User: The target is a SKP1-like protein from Mesangiospermae.

Target sequence: MITLKSSDGEEFQIEEAVAMELQTIRHMIEDDCADNGIPLPNVDSKILSKVIEYCKKHVQASPKPTESGTSSSTSTAAAAPAEDLKSFDAEFVKVDQATLFDLILAANYLNIKGLLDLTCQTVADMIKGKTPEEIRKTFNIKNDFTPEEKAEIRRENQWAFE

Starting minibinder: RRYRLARRLDLDLDGEPYVVRLFAPRNGDPNRMILRVEYPDGRLYDFVFRRYNRRTRRLYLWIIRARNEREAYREFARQ

In silico complex, binder last:
Amino acid sequence: MITLKSSDGEEFQIEEAVAMELQTIRHMIEDDCADNGIPLPNVDSKILSKVIEYCKKHVQASPKPTESGTSSSTSTAAAAPAEDLKSFDAEFVKVDQATLFDLILAANYLNIKGLLDLTCQTVADMIKGKTPEEIRKTFNIKNDFTPEEKAEIRRENQWAFE
Amino acid sequence: RRYRLARRLDLDLDGEPYVVRLFAPRNGDPNRMILRVEYPDGRLYDFVFRRYNRRTRRLYLWIIRARNEREAYREFARQ
């Protein structure tokens, strides 16, 4: 059992197989450096619980990938688990836009390839075939920033492409 | 240079190739990222995020449409 500590101090105990999906912390687990729990200072408990939910489901559907749990997880005879996983993923990303982008940030921070792929593909699907106006409406996250705050944010991000 | 390419995804949407790029801050700031979606014809949509307050989860999102990286940068700077 591996203990994770969210940024707001909540602790989660999970199986090692699930924790290994968080590639950012793999070395701490493999080096036996997780005795007092692994702090995740960039992921709050709400988002961490969703990340753990995703990882648990995918570990169950695909037993320990690439390690001593070498099972034929690619057989078509497992179509029912693949359909369950596909349905799970579809429901998993039915969240508000703030939560979706928090999941992208968490998946990137924890280097969870499948979750990052799922969330990034969800954004791509949402913009496909839409006008800029429709995209702005689709992803319009409510904010109450003053014009001065918006100008500051613009200045802070002006070097994003250099 | 505040961002670096953290992940590239090559997607097949309805038989057409899309590229999604995630740009993350070089300093590891968890409150910022840019998600770039490139259409097969080279059109770009940049989703520029800033979480203003992690506790309240106040989030600012810009969506920038451009034909290429140079236009995306100009449009971003203009807004």

All structures and binding effects here are computed predictions, not measurements.

Binder Tyr3 grazes target Ala160, and Arg32 forms a salt bridge with target Glu156. Rate Tyr3Ala/Arg32Leu as a change to binding.

Expert: Very harmful, the predictions suggest. The candidate has no reliable pose. Losing the salt bridge may matter, but the swaps aren't tested separately.

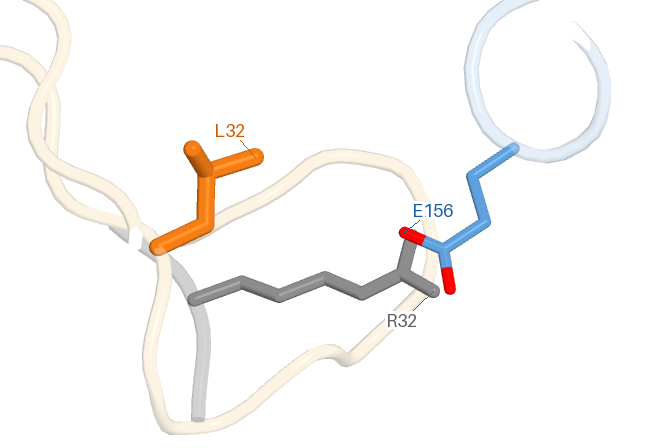
Arg32Leu beside target Glu156, with the old side chain gray, the new one orange and target residues blue. Here and below, any dashes link polar atoms that lie close in one sampled model; only those that persist from model to model count as bonds in the text.

User: Binder Leu35 rests on target Cys120 and Val123, while Gln79 brushes target Arg136 and Arg154. Would Leu35Lys/Gln79Phe make binding worse or better?

Expert: Far worse in the prediction, with no dependable placement. A charged lysine plausibly suits that nonpolar patch poorly, though Phe79 could contribute.

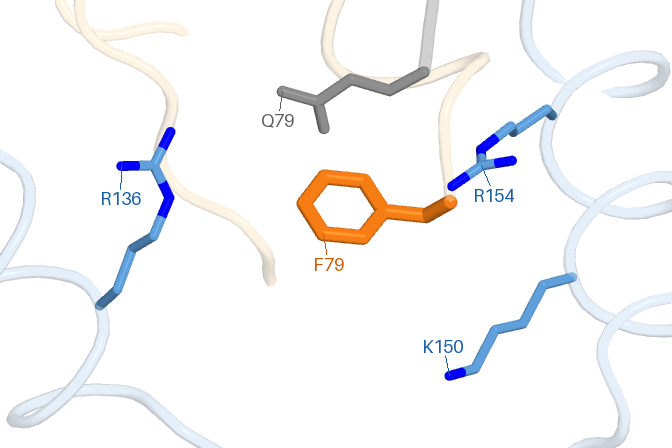
Gln79Phe laid onto the earlier pose, near target Arg136, Lys150 and Arg154.

User: Binder Tyr3 skims target Ala160, and Asp46 has no consistent partner. What is the expected effect of Tyr3Ser/Asp46Ile?

Expert: It is expected to diminish binding greatly. No clear pose emerges, and the sparse original contacts don't explain why.

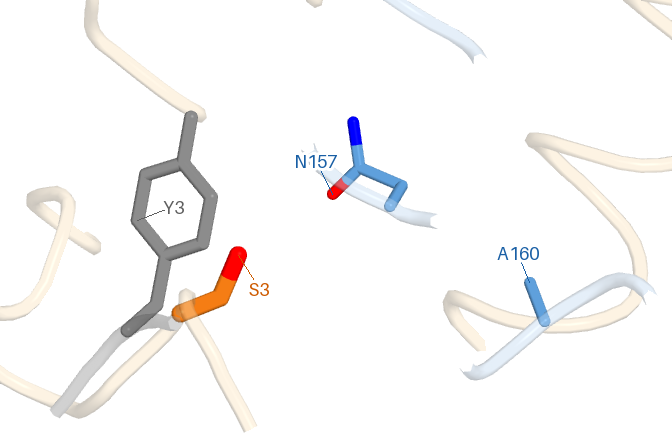
Tyr3Ser near target Asn157 and Ala160.

User: Binder Leu9 meets target Asp117 and Cys120. Ala24 grazes target Asn108, and Tyr73 grazes target Trp159, Phe161 and Glu162. Is Leu9Val/Ala24Leu/Tyr73Arg a help, a hindrance or neither?

Expert: A predicted help, making this the baseline for further swaps. The pose shifts: Val9 meets target Cys120 and Ala124, Leu24 reaches target Ile104 and Asn108, and Arg73 lies against target Phe161, hydrogen bonding to its backbone. Binder Arg7 also leaves target Lys113. Fuller packing and less charge repulsion may both contribute.

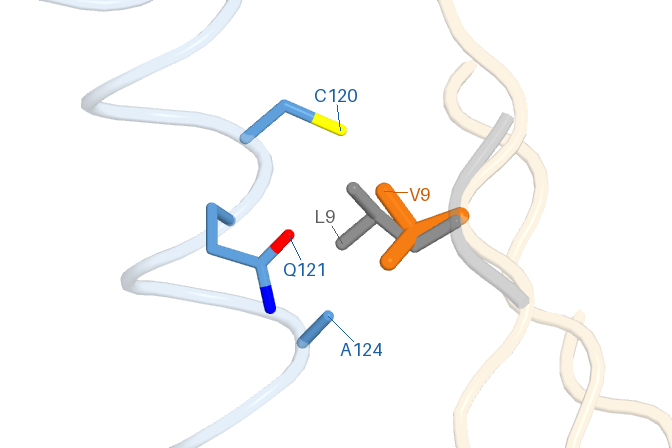
Leu9Val in the new pose, with target Cys120, Gln121 and Ala124.

User: Binder Arg1 touches target Trp159, and Leu61 touches target Arg136 and Ile141. Would Arg1Asn/Leu61Phe bind less well than the baseline?

Expert: No, about as well by prediction, so the baseline stays. Asn1 has no lasting contact, while Phe61 finds target Phe139, perhaps trading one nonpolar contact for another.

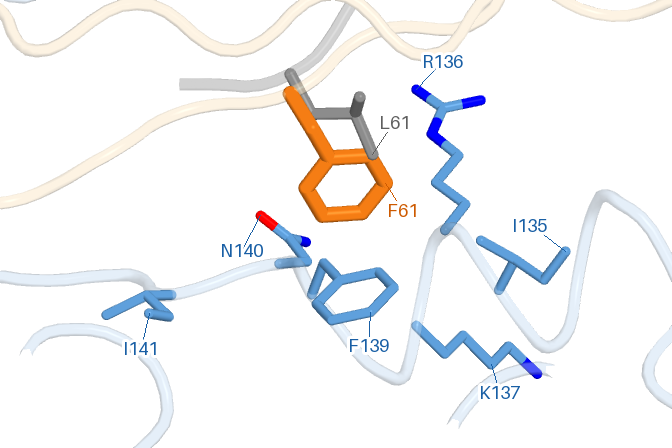
Leu61Phe near target Arg136, Phe139 and Ile141.

User: Binder Asn27, in a loop, has no regular partner, and Tyr45 leans on target Pro132. Rate Asn27Pro/Tyr45Trp.

Expert: Most likely harmful, as modelled. Pro27 gains target Tyr109 and Trp45 keeps Pro132, but binder Tyr18 loses target Lys128. The contacts offer no clear explanation.

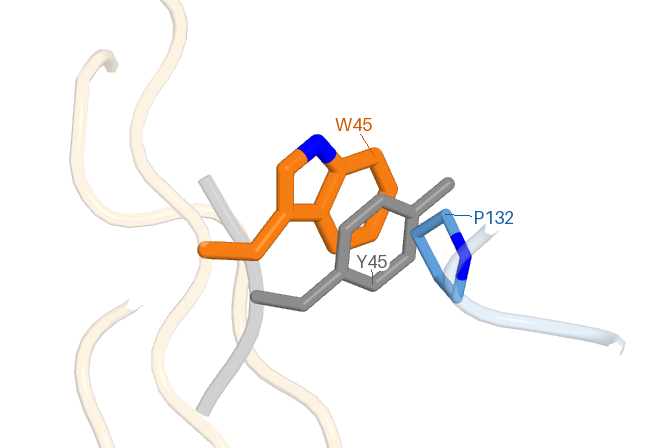
Tyr45Trp beside target Pro132.

User: Binder Leu24 contacts target Ile104 and Asn108, Phe49 contacts target Phe101 and Phe139, and Arg73 holds target Phe161. Would Leu24Ala/Phe49Ile/Arg73Tyr make binding worse or better?

Expert: Worse, as computed. Ala24 hardly reaches Asn108, and Ile49 exchanges Phe139 for target Leu105. Tyr73 engages the target's end from Asn157 to Phe161, but the pose shifts and binder Arg7 again approaches target Lys113. Repulsion and thinner packing may outweigh that gain.

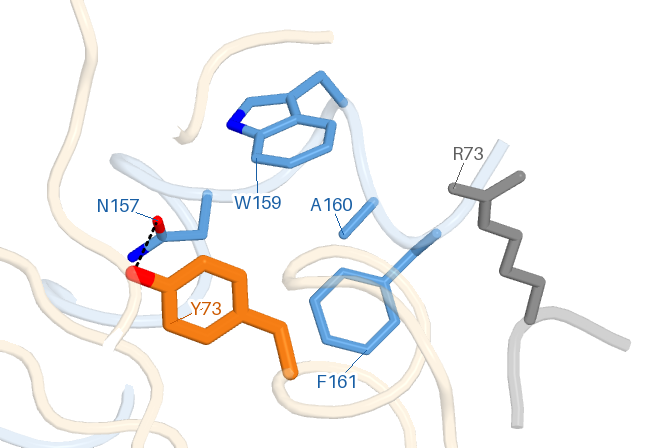
Arg73Tyr with target Asn157, Trp159, Ala160 and Phe161.

User: Binder Arg32 pairs with target Glu156, and Tyr60 sits against target Phe145. What should Arg32Tyr/Tyr60Asn do?

Expert: It is expected to diminish binding. Tyr32 only brushes target Leu105 and Asn157, while Asn60 touches target Phe145 and Ile153. The lost charge pair is a plausible cause, though contacts also disappear elsewhere.

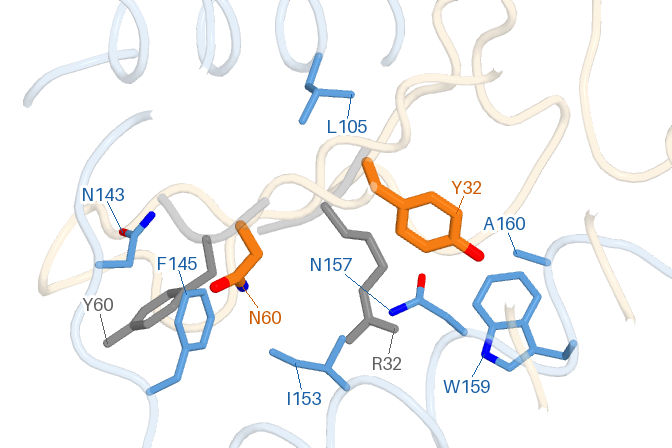
Arg32Tyr/Tyr60Asn near target Leu105, Phe145, Ile153 and Asn157.

User: On the binder's first strand, Arg7 forms a salt bridge with target Asp117 and touches Cys120, while Val9 meets target Cys120 and Ala124. Is Arg7His/Val9Phe a help, a hindrance or neither?

Expert: A large predicted hindrance. His7 lies on target Leu116 without the bridge, and Phe9 keeps only Cys120. Mostly uncharged histidine probably replaces arginine poorly, and phenylalanine may be too bulky against this helix.

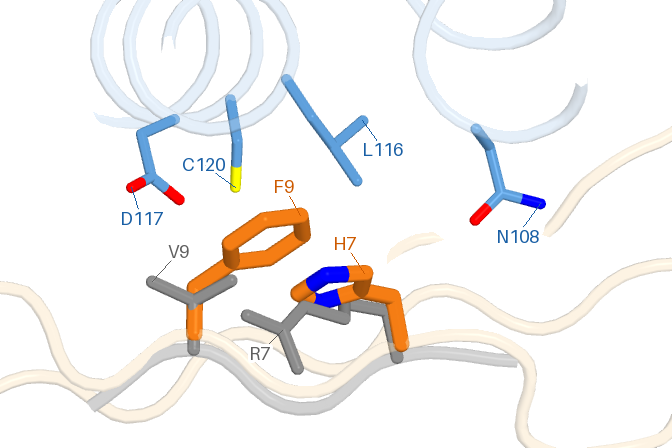
Arg7His/Val9Phe with target Asn108, Leu116, Asp117 and Cys120.

User: Binder Asp29 skims target Leu105. Binder Tyr39 and Tyr45 both contact target Pro132, and Tyr39 hydrogen bonds to target Lys130's backbone. Would Asp29Glu/Tyr39Val/Tyr45Arg bind less well than the baseline?

Expert: Yes, far less well in the prediction. The pose moves, Glu29 and Arg45 have no stable partners, and Val39 scarcely reaches Pro132. Aromatic rings stack well on proline, so losing both, along with the hydrogen bond, probably hurts.

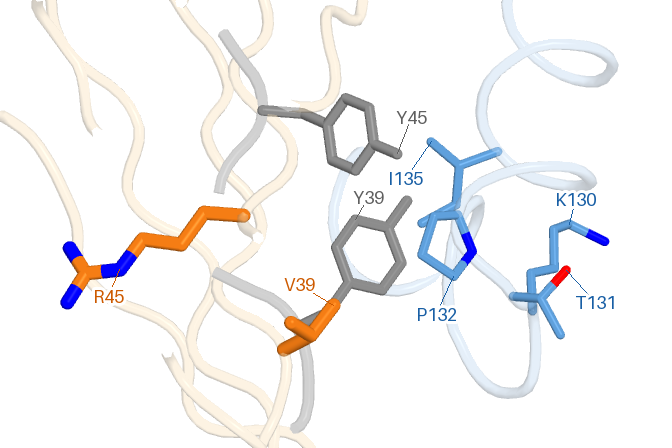
Tyr39Val/Tyr45Arg near target Lys130, Thr131, Pro132 and Ile135.

User: Binder Arg58, in a loop, touches target Asn143. Phe76, in the binder's helix, meets target Ile153, Arg154, Asn157 and Gln158. Rate Arg58Glu/Phe76Gly.

Expert: Most likely beneficial, as modelled, and this candidate becomes the baseline. Neither new residue holds a contact, but binder Val48 gains target Ile153, Arg50 gains target Phe145, and Arg54 hydrogen bonds to target Asn42's backbone. Removing the ring might let the sheet settle closer, although the charge reversal could also be responsible.

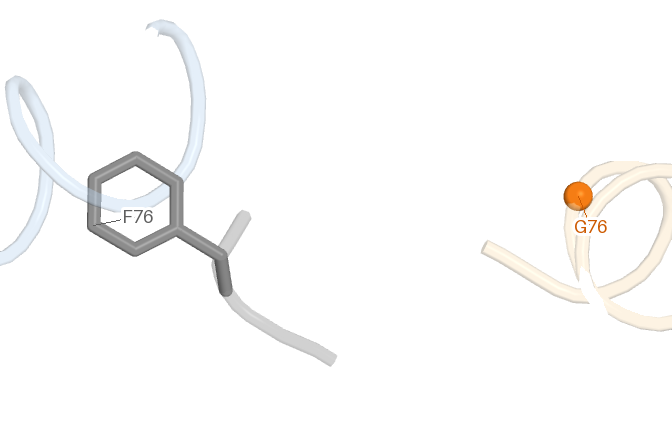
Phe76Gly in the new pose, with no target residue near enough to draw.

User: Binder Arg7 pairs with target Asp117. Arg50 bridges to target Glu152 and Glu156 and lies along Phe145 and Ile153, while binder Gly76 has no partner. Would Arg7Tyr/Arg50Phe/Gly76Phe make binding worse or better?

Expert: Worse, by prediction. In a shifted pose, Tyr7 touches target Leu116 and hydrogen bonds to Asp117, Phe50 meets target Phe101 and Phe139, and Phe76 reaches target Ile153, Arg154 and Trp159. The new packing apparently cannot repay the lost salt bridges.

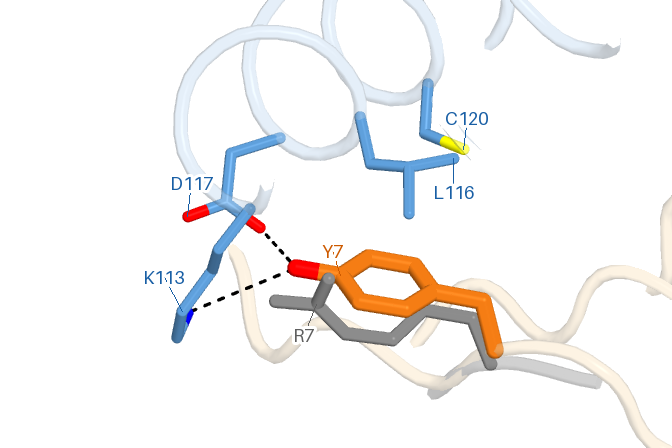
Arg7Tyr with target Lys113, Leu116, Asp117 and Cys120.

User: From that same baseline, with Arg7 on target Asp117 and Gly76 free, what is expected of just Arg7Tyr/Gly76Phe?

Expert: It is expected to diminish binding, even with Arg50 retained. Tyr7 again replaces the salt bridge with a hydrogen bond, and Phe76 finds no steady partner. This suggests Asp117 prefers a positive neighbor, though Phe76 may share the blame.

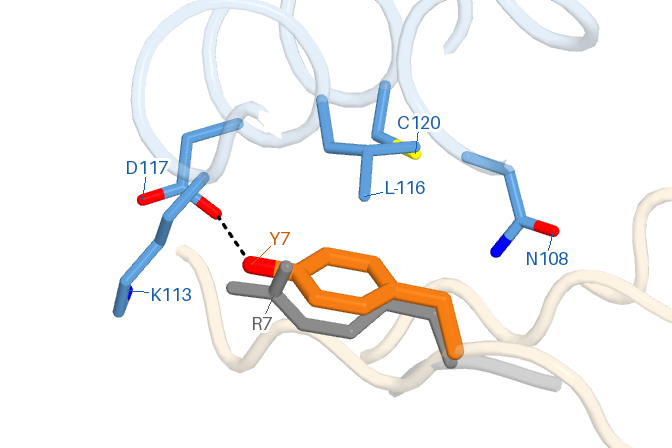
Arg7Tyr near target Asn108, Leu116, Asp117 and Cys120.

User: Binder Tyr18, on the second strand, grazes target Gly129, and loop residue Ala66 has no regular contact. Is Tyr18Phe/Ala66Phe a help, a hindrance or neither?

Expert: A predicted help, and both swaps join the baseline. Phe18 nestles against target Ile127, Lys128 and Gly129, while Phe66 only brushes target Phe161. Binder Leu13 also gains target Lys128. Dropping the hydroxyl may let the ring sit closer, but its contribution isn't isolated.

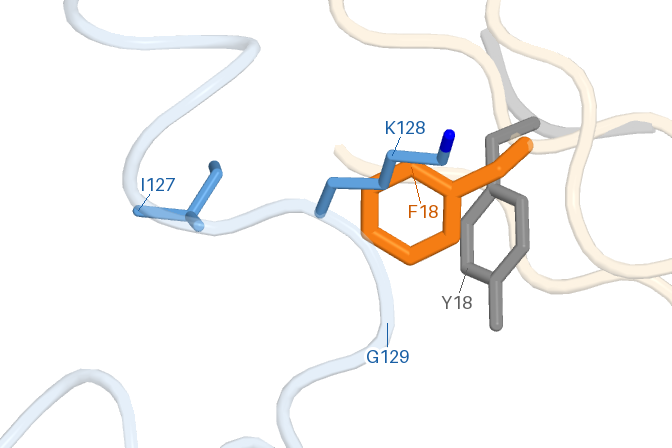
Tyr18Phe beside target Ile127, Lys128 and Gly129.

User: Binder Phe18 now covers that stretch, and Gly76 still lacks a partner. Would Phe18Tyr/Gly76Phe bind less well than the baseline?

Expert: Yes, much less well, as computed. Tyr18 keeps only target Lys128, Phe76 touches target Arg154, and binder Leu24 loses target Leu116. The hydroxyl, the added bulk or both may disturb the fit.

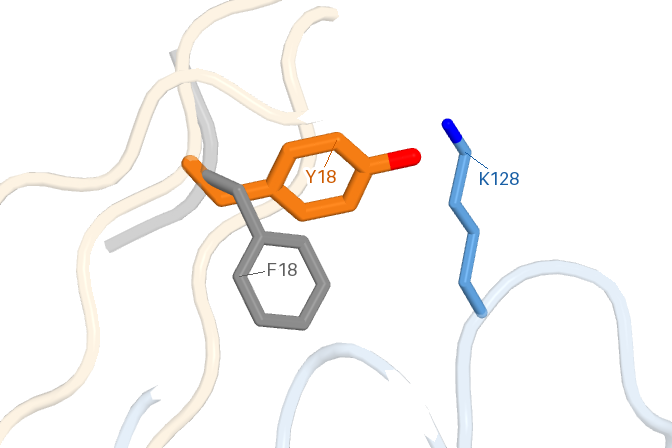
Phe18Tyr beside target Lys128.

User: Which design is best overall?

Expert: The one carrying Leu9Val/Tyr18Phe/Ala24Leu/Arg58Glu/Ala66Phe/Tyr73Arg/Phe76Gly. It is predicted to bind far better than the start, with a confidently modelled interface.

Final sequence: RRYRLARRVDLDLDGEPFVVRLFLPRNGDPNRMILRVEYPDGRLYDFVFRRYNRRTRELYLWIIRFRNEREARREGARQ

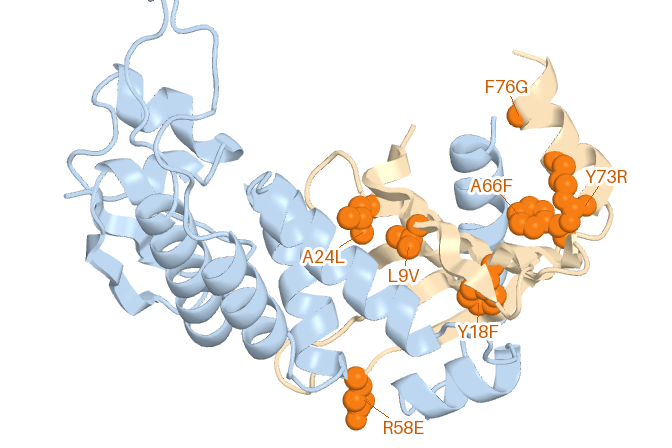
The final complex, with the target pale blue, the binder pale orange and changed side chains as orange spheres.

User: What does this target want from a binder?

Expert: The predictions favor a nonpolar sheet face against the target's helices. That means compact Val9 by target Cys120 and Ala124, Phe18 by target Ile127, Leu24 by target Ile104, Leu35 by target Val123, and Phe49 by target Phe101 and Phe139. The binder's aromatic Tyr39 and Tyr45 cover target Pro132.

Around that face, they favor binder arginines opposite target acids: Arg7 with Asp117, Arg32 with Glu156, and Arg50 with Glu152 and Glu156.

They disfavor candidates that remove those arginines, replace binder Tyr3, put charge at binder positions 35 or 45, or place bulky rings at 9 or 76. Because the swaps come in groups, each preference is an inference, and extra contacts at one residue do not guarantee better predicted binding.